The target is a transcription regulator TrmB N-terminal domain-containing protein from Candidatus Marsarchaeota.

Target sequence: MKRDITKPNATCLDLLCYLYSLTQLDLEVLLALLKRQGATLDELALVVKRDRTTVFRSLQKLVSAGLCHKEAVGRREGGYYHVYSAASKDRIKTLCETRIDEITNRLKKLVQNLDSELESFTR

Starting nanobody, numbered sequentially along the chain: QVQLVESGGGLVQPGGSLRLSCAASGFTFDDYSMNWVRQPPGKGLEWVSAILTNGSKTYYADSVEGRFTIIRDNDKKMVYLQMTSLKTEDTAVYYCARVEVSDSDDGLDAPDPEGQGTQVTVSS

Computed backbone of the complex, before any changes:
């Protein structure tokens, strides 16, 4: 992780990057979607000034984390296309709270084995 | 057992108004964008309008923009299409639709409608 969440000037954006291992691009994509809903991949690529494939990987990561979702909208010529939207601010808060609990529980389990692992290592 | 039940169609004169309703059940309605599509006589399906989850954004085909309004009520699991200034070209069977997204960003084919649809006939 490249961000230090323990610094006194850490922000909620630093928290998101920490909890979800977000790159700078991931954060820029998420912020773009928080400003406006229902953006296409091509629109997002133009906004963040990156190629389509790179932005798509970022979107897949954000969707997998639940920070964004995609929806289908029809088009005049037939068929449907995807648009992306950020999760609501309340939903993002709930996701962060759940993620913190997950990480805390795993860390506590690792610490429970620390003394036996250190003992075996020093023998 | 996804169910979408369209209603509110009828016979109206040009310039008239109608409000279509779609009652949804059998799925988590709040998680899907909802679309209206129509099938004019002897023609294929034509997309009309869409509304994103929680109503955050609406979309319209050029032919209906300014005349039709899509509305959703997530508490009642309903989507509506308010139609005004109706034209003979609007004559069709109207369906509401939900569409499953895919893992890719490729376009999606239009699935067959899930409901019976509601007939709108605009004729003098």
């Amino acid at each position: 992780m490249k961000r230090d969440i323990t610094k006194p000037n850490a922000t909620c954006l630093d928290l998101l990057c920490y909890l979800y291992s977000l790159t700078q691009l991931d954060l820029e994509v998420l912020l773009a979607l928080l400003k406006r809903q229902g953006a296409t991949l091509d629109e997002l690529a133009l906004v963040v000034k990156r190629d389509r494939t790179t932005v798509f990987r970022s979107l897949q990561k954000l969707v997998s984390a639940g920070l964004c979702h995609k929806e289908a909208v029809g088009r005049r010529e037939g068929g449907y296309y995807h648009v992306y939207s950020a999760a609501s601010k309340d939903r993002i808060k709930t996701l962060c709270e759940t993620r913190i609990d997950e990480i805390t529980n795993r860390l506590k389990k690792l610490v429970q084995n620390l003394d036996s692992e250190l003992e075996s290592f020093t023998r | 057992q996804v169910q979408l039940v369209e209603s509110g169609g009828g016979l109206v004169q040009p310039g008239g108004s109608l409000r279509l309703s779609c009652a949804a059940s059998g799925f988590t309605f709040d998680d899907y964008s909802m679309n209206w599509v129509r099938q004019p006589p002897g023609k294929g399906l034509e997309w009309v309008s869409a509304i994103l989850t929680n109503g955050s954004k609406t979309y319209y085909a050029d032919s209906v923009e300014g005349r039709f309004t899509i509305i959703r009520d997530n508490d009642k699991k309903m989507v509506y299409l308010q139609m005004t200034s109706l034209k003979t070209e609007d004559t069709a069977v109207y369906y509401c639709a939900r569409v499953e997204v895919s893992d890719s960003d490729d376009g999606l084919d239009a699935p067959d409608p899930e409901g019976q649809g509601t007939q709108v006939t605009v004729s003098s």

All structures and binding outcomes here are computed predictions rather than measurements.

What is your best estimate: does D105L strengthen, weaken or preserve binding? In the starting design, the first baseline, binder D105 forms a salt bridge with target R52, hydrogen-bonds to Y84 and rests against L41 and F56. The substitution greatly weakens predicted binding. The variant has no reliably modelled pose, probably because leucine can replace neither the charge pair nor the hydrogen bond.

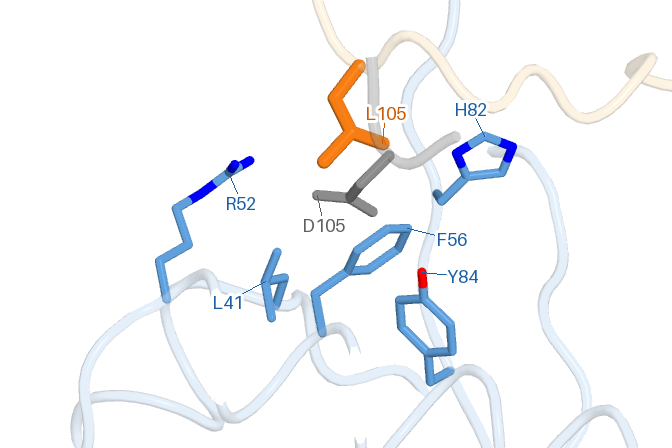
D105L overlaid on the baseline pose, with the old side chain gray, the new one orange and target L41, R52, F56, H82 and Y84 blue. These views use one predicted model apiece and draw its polar contacts as dashes; the description keeps to bonds found in a majority of the models.

Briefly, what does S104G do to binding? Binder S104 makes backbone hydrogen bonds with target K70 and H82. The substitution severely impairs predicted binding, and no convincing complex emerges. Glycine can still form backbone bonds, so the cost may come from extra flexibility in this binder loop or from the missing hydroxyl.

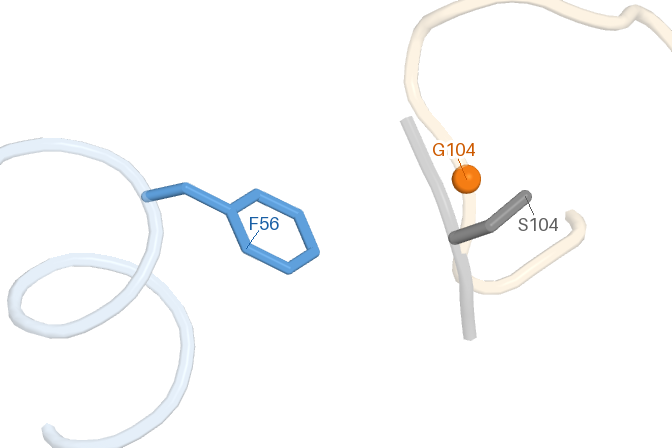
S104G, shown with target F56.

Would G107D be a step backward for this binder? Binder G107 only grazes target R75 and Y80. No, it is a predicted step forward, and the variant becomes the baseline. D107 forms a salt bridge with target R75, a likely source of the gain. Binder D106 also gains a backbone hydrogen bond to target H82 as S104 loses its own, and binder A50 loses contact with target V73.

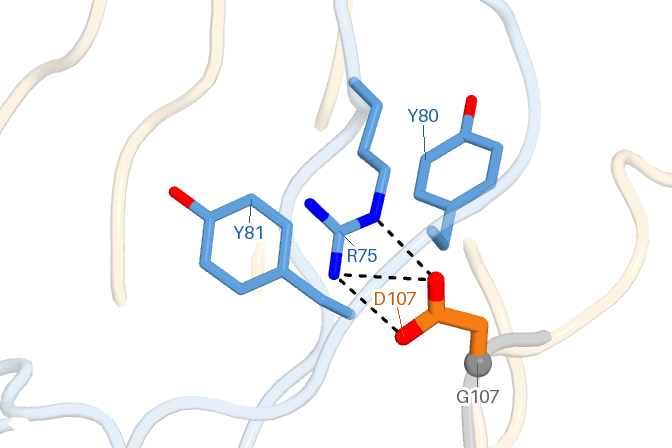
G107D beside target R75, Y80 and Y81.

Should you prioritize S33A when choosing which binders to make? Binder S33 lies against target E71 and hydrogen-bonds to the backbone of A72. Yes, predicted binding rises, and S33A joins the baseline. A33 stays against E71 and makes a backbone hydrogen bond to it, while binder N35 takes up bonding to A72. Binder A50 regains target V73, though binder D62 stops packing against target R76. The hydroxyl seems dispensable, and a smaller side chain may let this face settle against the target strand.

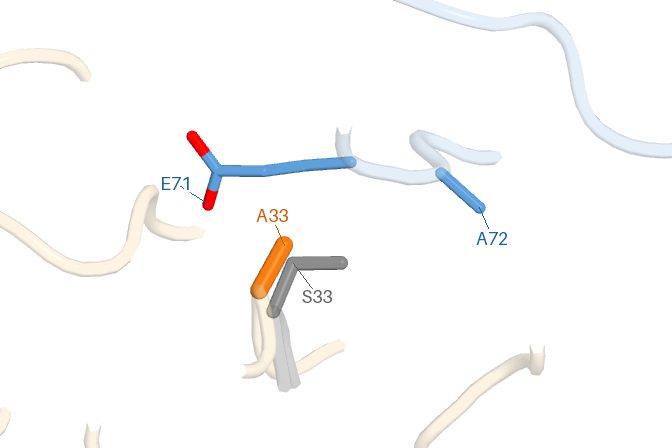
S33A beside target E71 and A72.

Does the A33F/N35M variant gain or lose affinity compared with the baseline? Binder A33 touches target E71, while binder N35 hydrogen-bonds to the backbone of target A72 and G74 and contacts Y80. It is predicted to lose a great deal, and its placement is uncertain. Phenylalanine may crowd the strand and methionine cannot reproduce the amide's bonds, but their effects cannot be separated here.

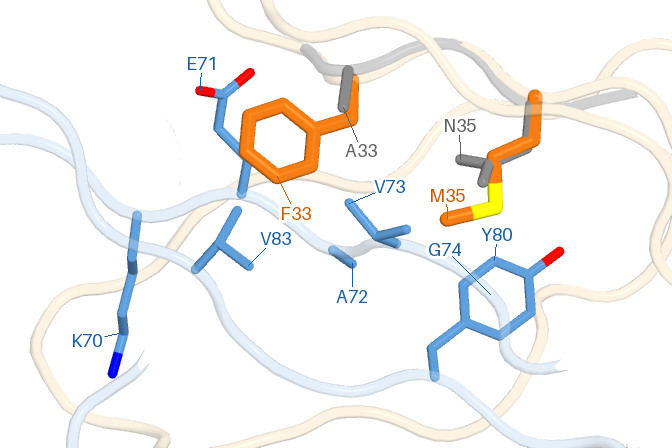
A33F/N35M overlaid on the baseline pose, with target K70, E71, A72, V73, G74, Y80 and V83.

Would you expect N54L to strengthen, weaken or preserve binding? Binder N54 makes only glancing contact with target Q37. Binding is roughly preserved, by this estimate, and the baseline keeps N54. Leucine reaches target S88, but a greasy side chain meeting a small polar one apparently adds little.

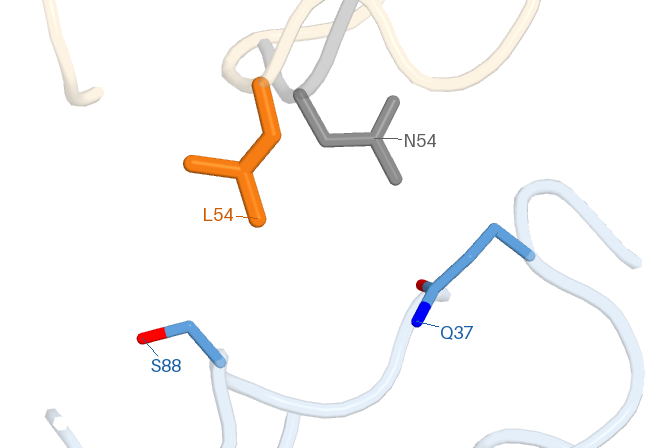
N54L with target Q37 and S88.

In short, how does Y59I affect binding? Binder Y59 sits against target V73. The substitution impairs predicted binding. Isoleucine still touches V73, which suggests that hydrophobic contact alone is not enough and that tyrosine's reach, flat ring or hydroxyl matters.

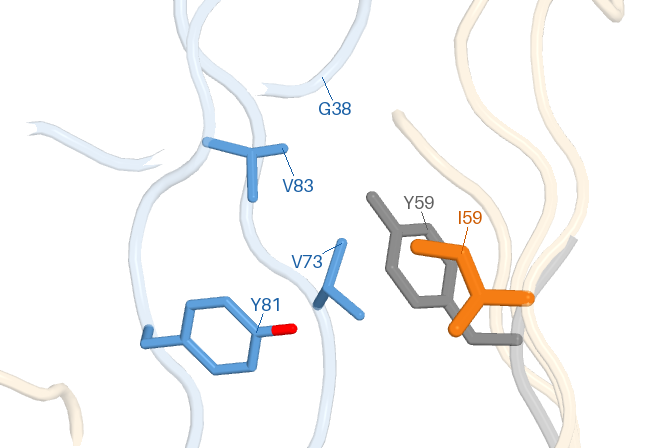
Y59I with target G38, V73, Y81 and V83.

Would N35Q set this binder back? Binder N35 bonds to the backbone of target A72 and G74 and leans on Y80. Yes, predicted binding worsens sharply, with no dependable pose. Glutamine carries the same amide one carbon farther out, so the bonds to the target backbone probably depend on exact length.

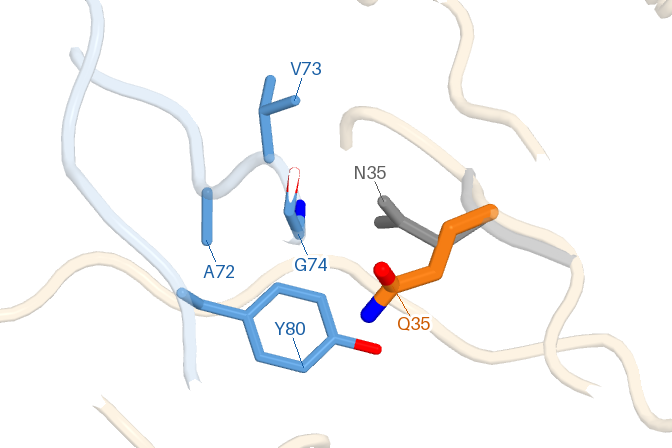
N35Q overlaid on the baseline pose, with target A72, V73, G74 and Y80.

Does V99M deserve priority among binders to make? Binder V99 nestles against target A72 and Y80. No, move it down the list, as predicted binding falls. Methionine keeps both contacts and binder D62 again packs against target R76, but binder D106 loses its backbone bond to target H82. The longer side chain may nudge the following loop out of position.

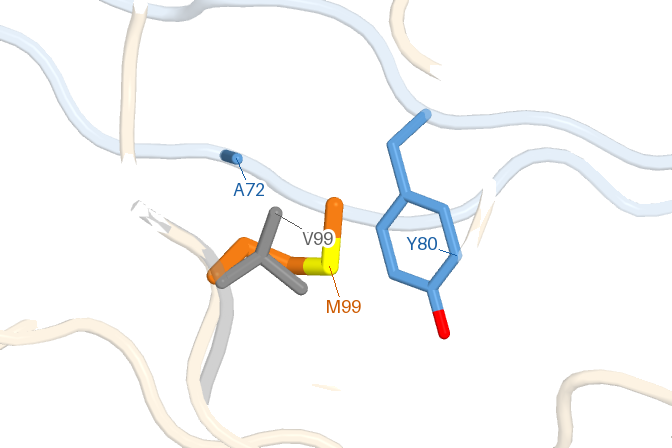
V99M beside target A72 and Y80.

Compared with the baseline, does A33Y gain or lose affinity? Binder A33 meets target E71 through packing and a backbone hydrogen bond. The variant loses heavily in predicted affinity and cannot be placed with confidence. Together with the phenylalanine-containing variant, this suggests there is no room for a ring at position 33.

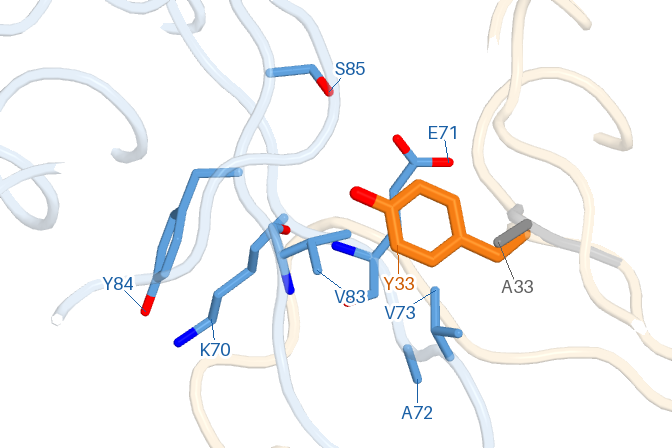
A33Y overlaid on the baseline pose, with target K70, E71, A72, V73, V83, Y84 and S85.

By your best estimate, does N35Q/A50I strengthen, weaken or preserve binding? Binder N35 contacts target A72, G74 and Y80, and binder A50 touches target V73. The pair greatly weakens predicted binding, leaving no trustworthy pose. N35Q fares very poorly alone, so isoleucine evidently fails to rescue it, while the separate effect of A50I remains unknown.

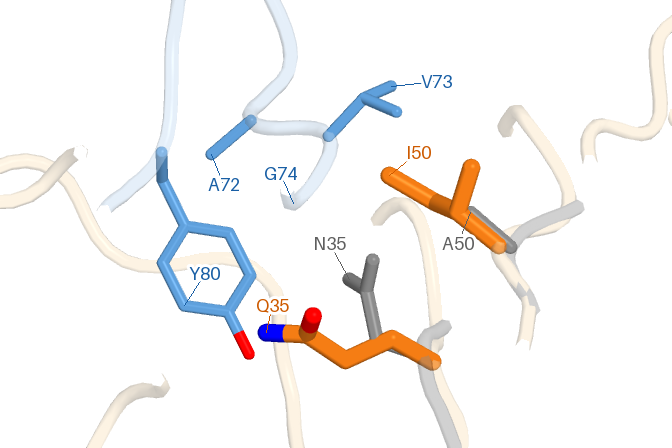
N35Q/A50I overlaid on the baseline pose, with target A72, V73, G74 and Y80.

Briefly, what does V99L mean for binding? The baseline's valine contacts target A72 and Y80. The substitution badly impairs predicted binding. Leucine retains both contacts, but binder N35 loses target Y80 and binder D106 loses its bond to target H82. Both replacements at 99 are larger than valine and seem to disturb their neighbours, with flexible methionine perhaps easier to accommodate.

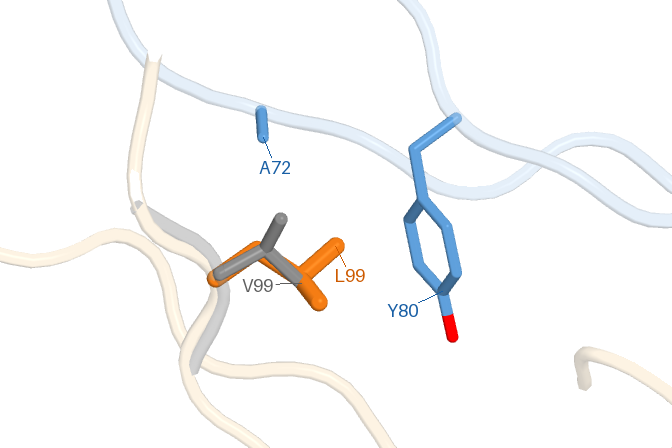
V99L beside target A72 and Y80.

Would N54Q/D105L be a step backward? Binder N54 brushes target Q37, while binder D105 engages target L41, R52, F56 and Y84. Yes, predicted binding worsens. Q54 finds no lasting partner and L105 keeps only F56. The backbone bonds from binder S104 to target K70 and from binder D106 to target H82 also disappear. Losing aspartate's polar contacts is the likelier cause, given how D105L alone fares in the starting design.

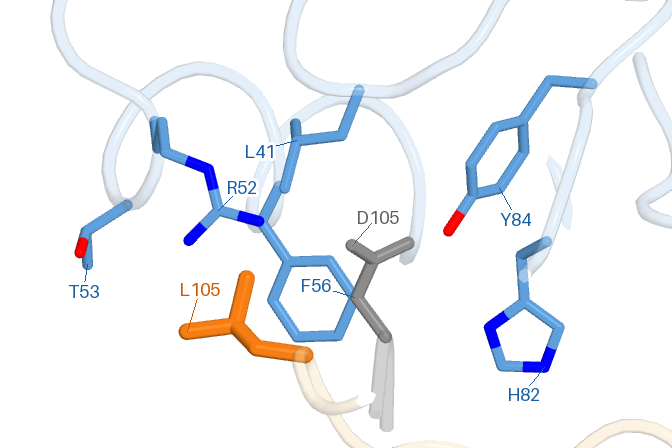
The D105L substitution with target L41, R52, T53, F56, H82 and Y84.

Should K57N/S102Q be a priority to make? Binder K57 sits near the similarly charged target R36, and binder S102 makes backbone hydrogen bonds with target K70 and H82. Yes, predicted binding rises, and both substitutions enter the baseline. N57 rests against target Q37 and hydrogen-bonds to its backbone, while Q102 keeps serine's bonds. Trading repulsion for a hydrogen bond is a plausible explanation, but neither substitution is tested alone.

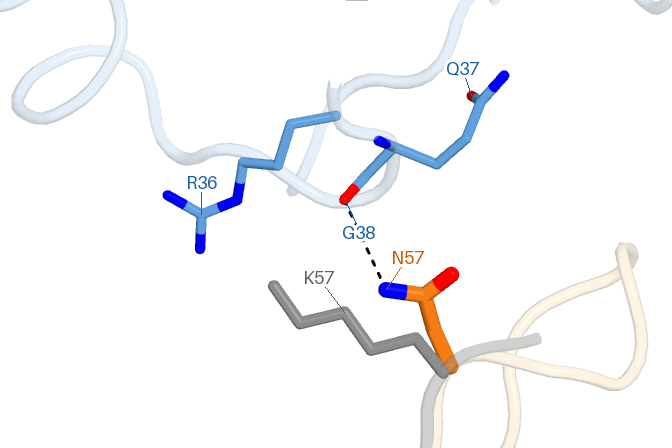
The K57N substitution with target R36, Q37 and G38.

Does N57D gain or lose affinity relative to this baseline? Binder N57 touches target Q37 and bonds to its backbone. The variant is predicted to lose affinity. Aspartate scarcely contacts Q37, probably because it lacks the amide hydrogen that asparagine can donate to a backbone carbonyl.

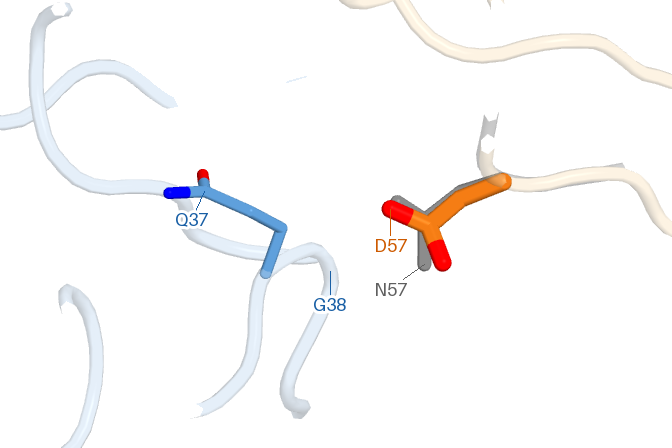
N57D beside target Q37 and G38.

Do you estimate that L52E strengthens, weakens or preserves binding? Binder L52 lies against target E71 and V83. It weakens binding drastically, by this prediction, and no credible pose results. Glutamate likely sacrifices hydrophobic packing while bringing a negative charge next to that of E71.

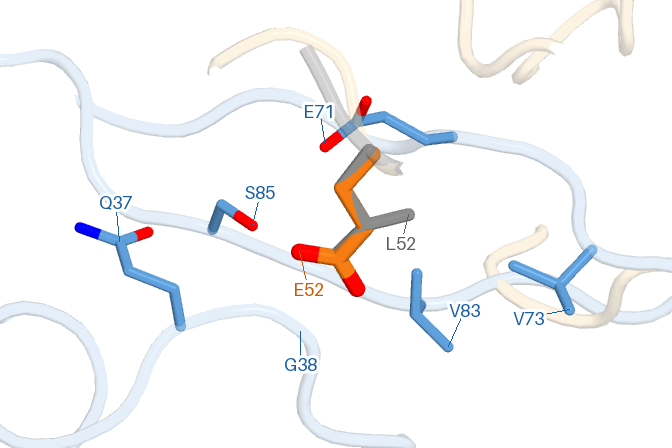
L52E overlaid on the baseline pose, with target Q37, G38, E71, V73, V83 and S85.

How does L52R/D107M affect binding? Binder L52 contacts target E71 and V83, and binder D107 pairs with target R75. The combination severely impairs predicted binding, and the modelled placement is unreliable. Arginine may fit leucine's site poorly and methionine cannot keep the salt bridge, so either or both could be responsible.

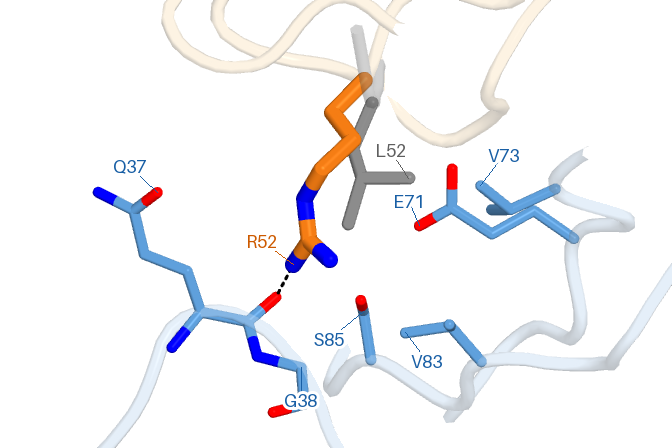
The L52R substitution with target Q37, G38, E71, V73, V83 and S85.

The best design of the series carries S33A/K57N/S102Q/G107D. It is predicted to bind far better than the starting design, with moderate confidence in its modelled interface.

Its sequence: QVQLVESGGGLVQPGGSLRLSCAASGFTFDDYAMNWVRQPPGKGLEWVSAILTNGSNTYYADSVEGRFTIIRDNDKKMVYLQMTSLKTEDTAVYYCARVEVQDSDDDLDAPDPEGQGTQVTVSS

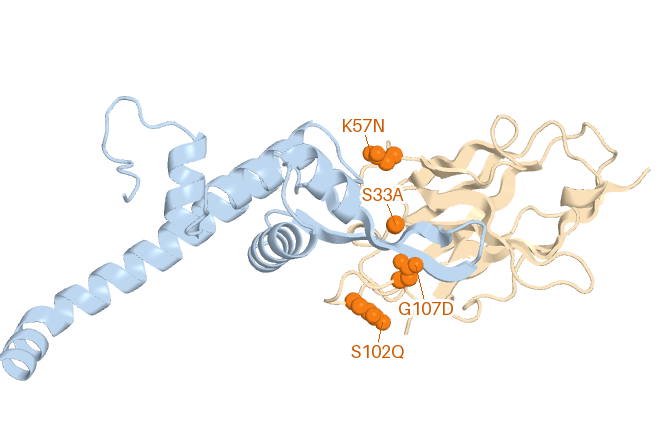
The whole complex, with the target pale blue, the binder pale orange and side chains that differ from the start as orange spheres.

The predictions favor a binder that fits closely along the target strand from K70 to R75. That means a small alanine at binder position 33, asparagine at 35 to bond with the target backbone, and compact valine at 99 against target A72 and Y80. They also favor leucine at 52 against target E71 and V83, and tyrosine at 59, which in the best design contacts target V73 and bonds to the backbone of G38.

In the binder's long loop, the favored arrangement has backbone hydrogen bonds to target K70, H82 and Y80, with aspartates at 105 and 107 facing target R52 and R75. Elsewhere, neutral asparagine suits binder position 57 beside target Q37, and position 54 tolerates leucine. The predictions argue against rings at 33, longer side chains at 35 or 99, negative charge at 52 or 57, isoleucine at 59, glycine at 104 and leucine at 105.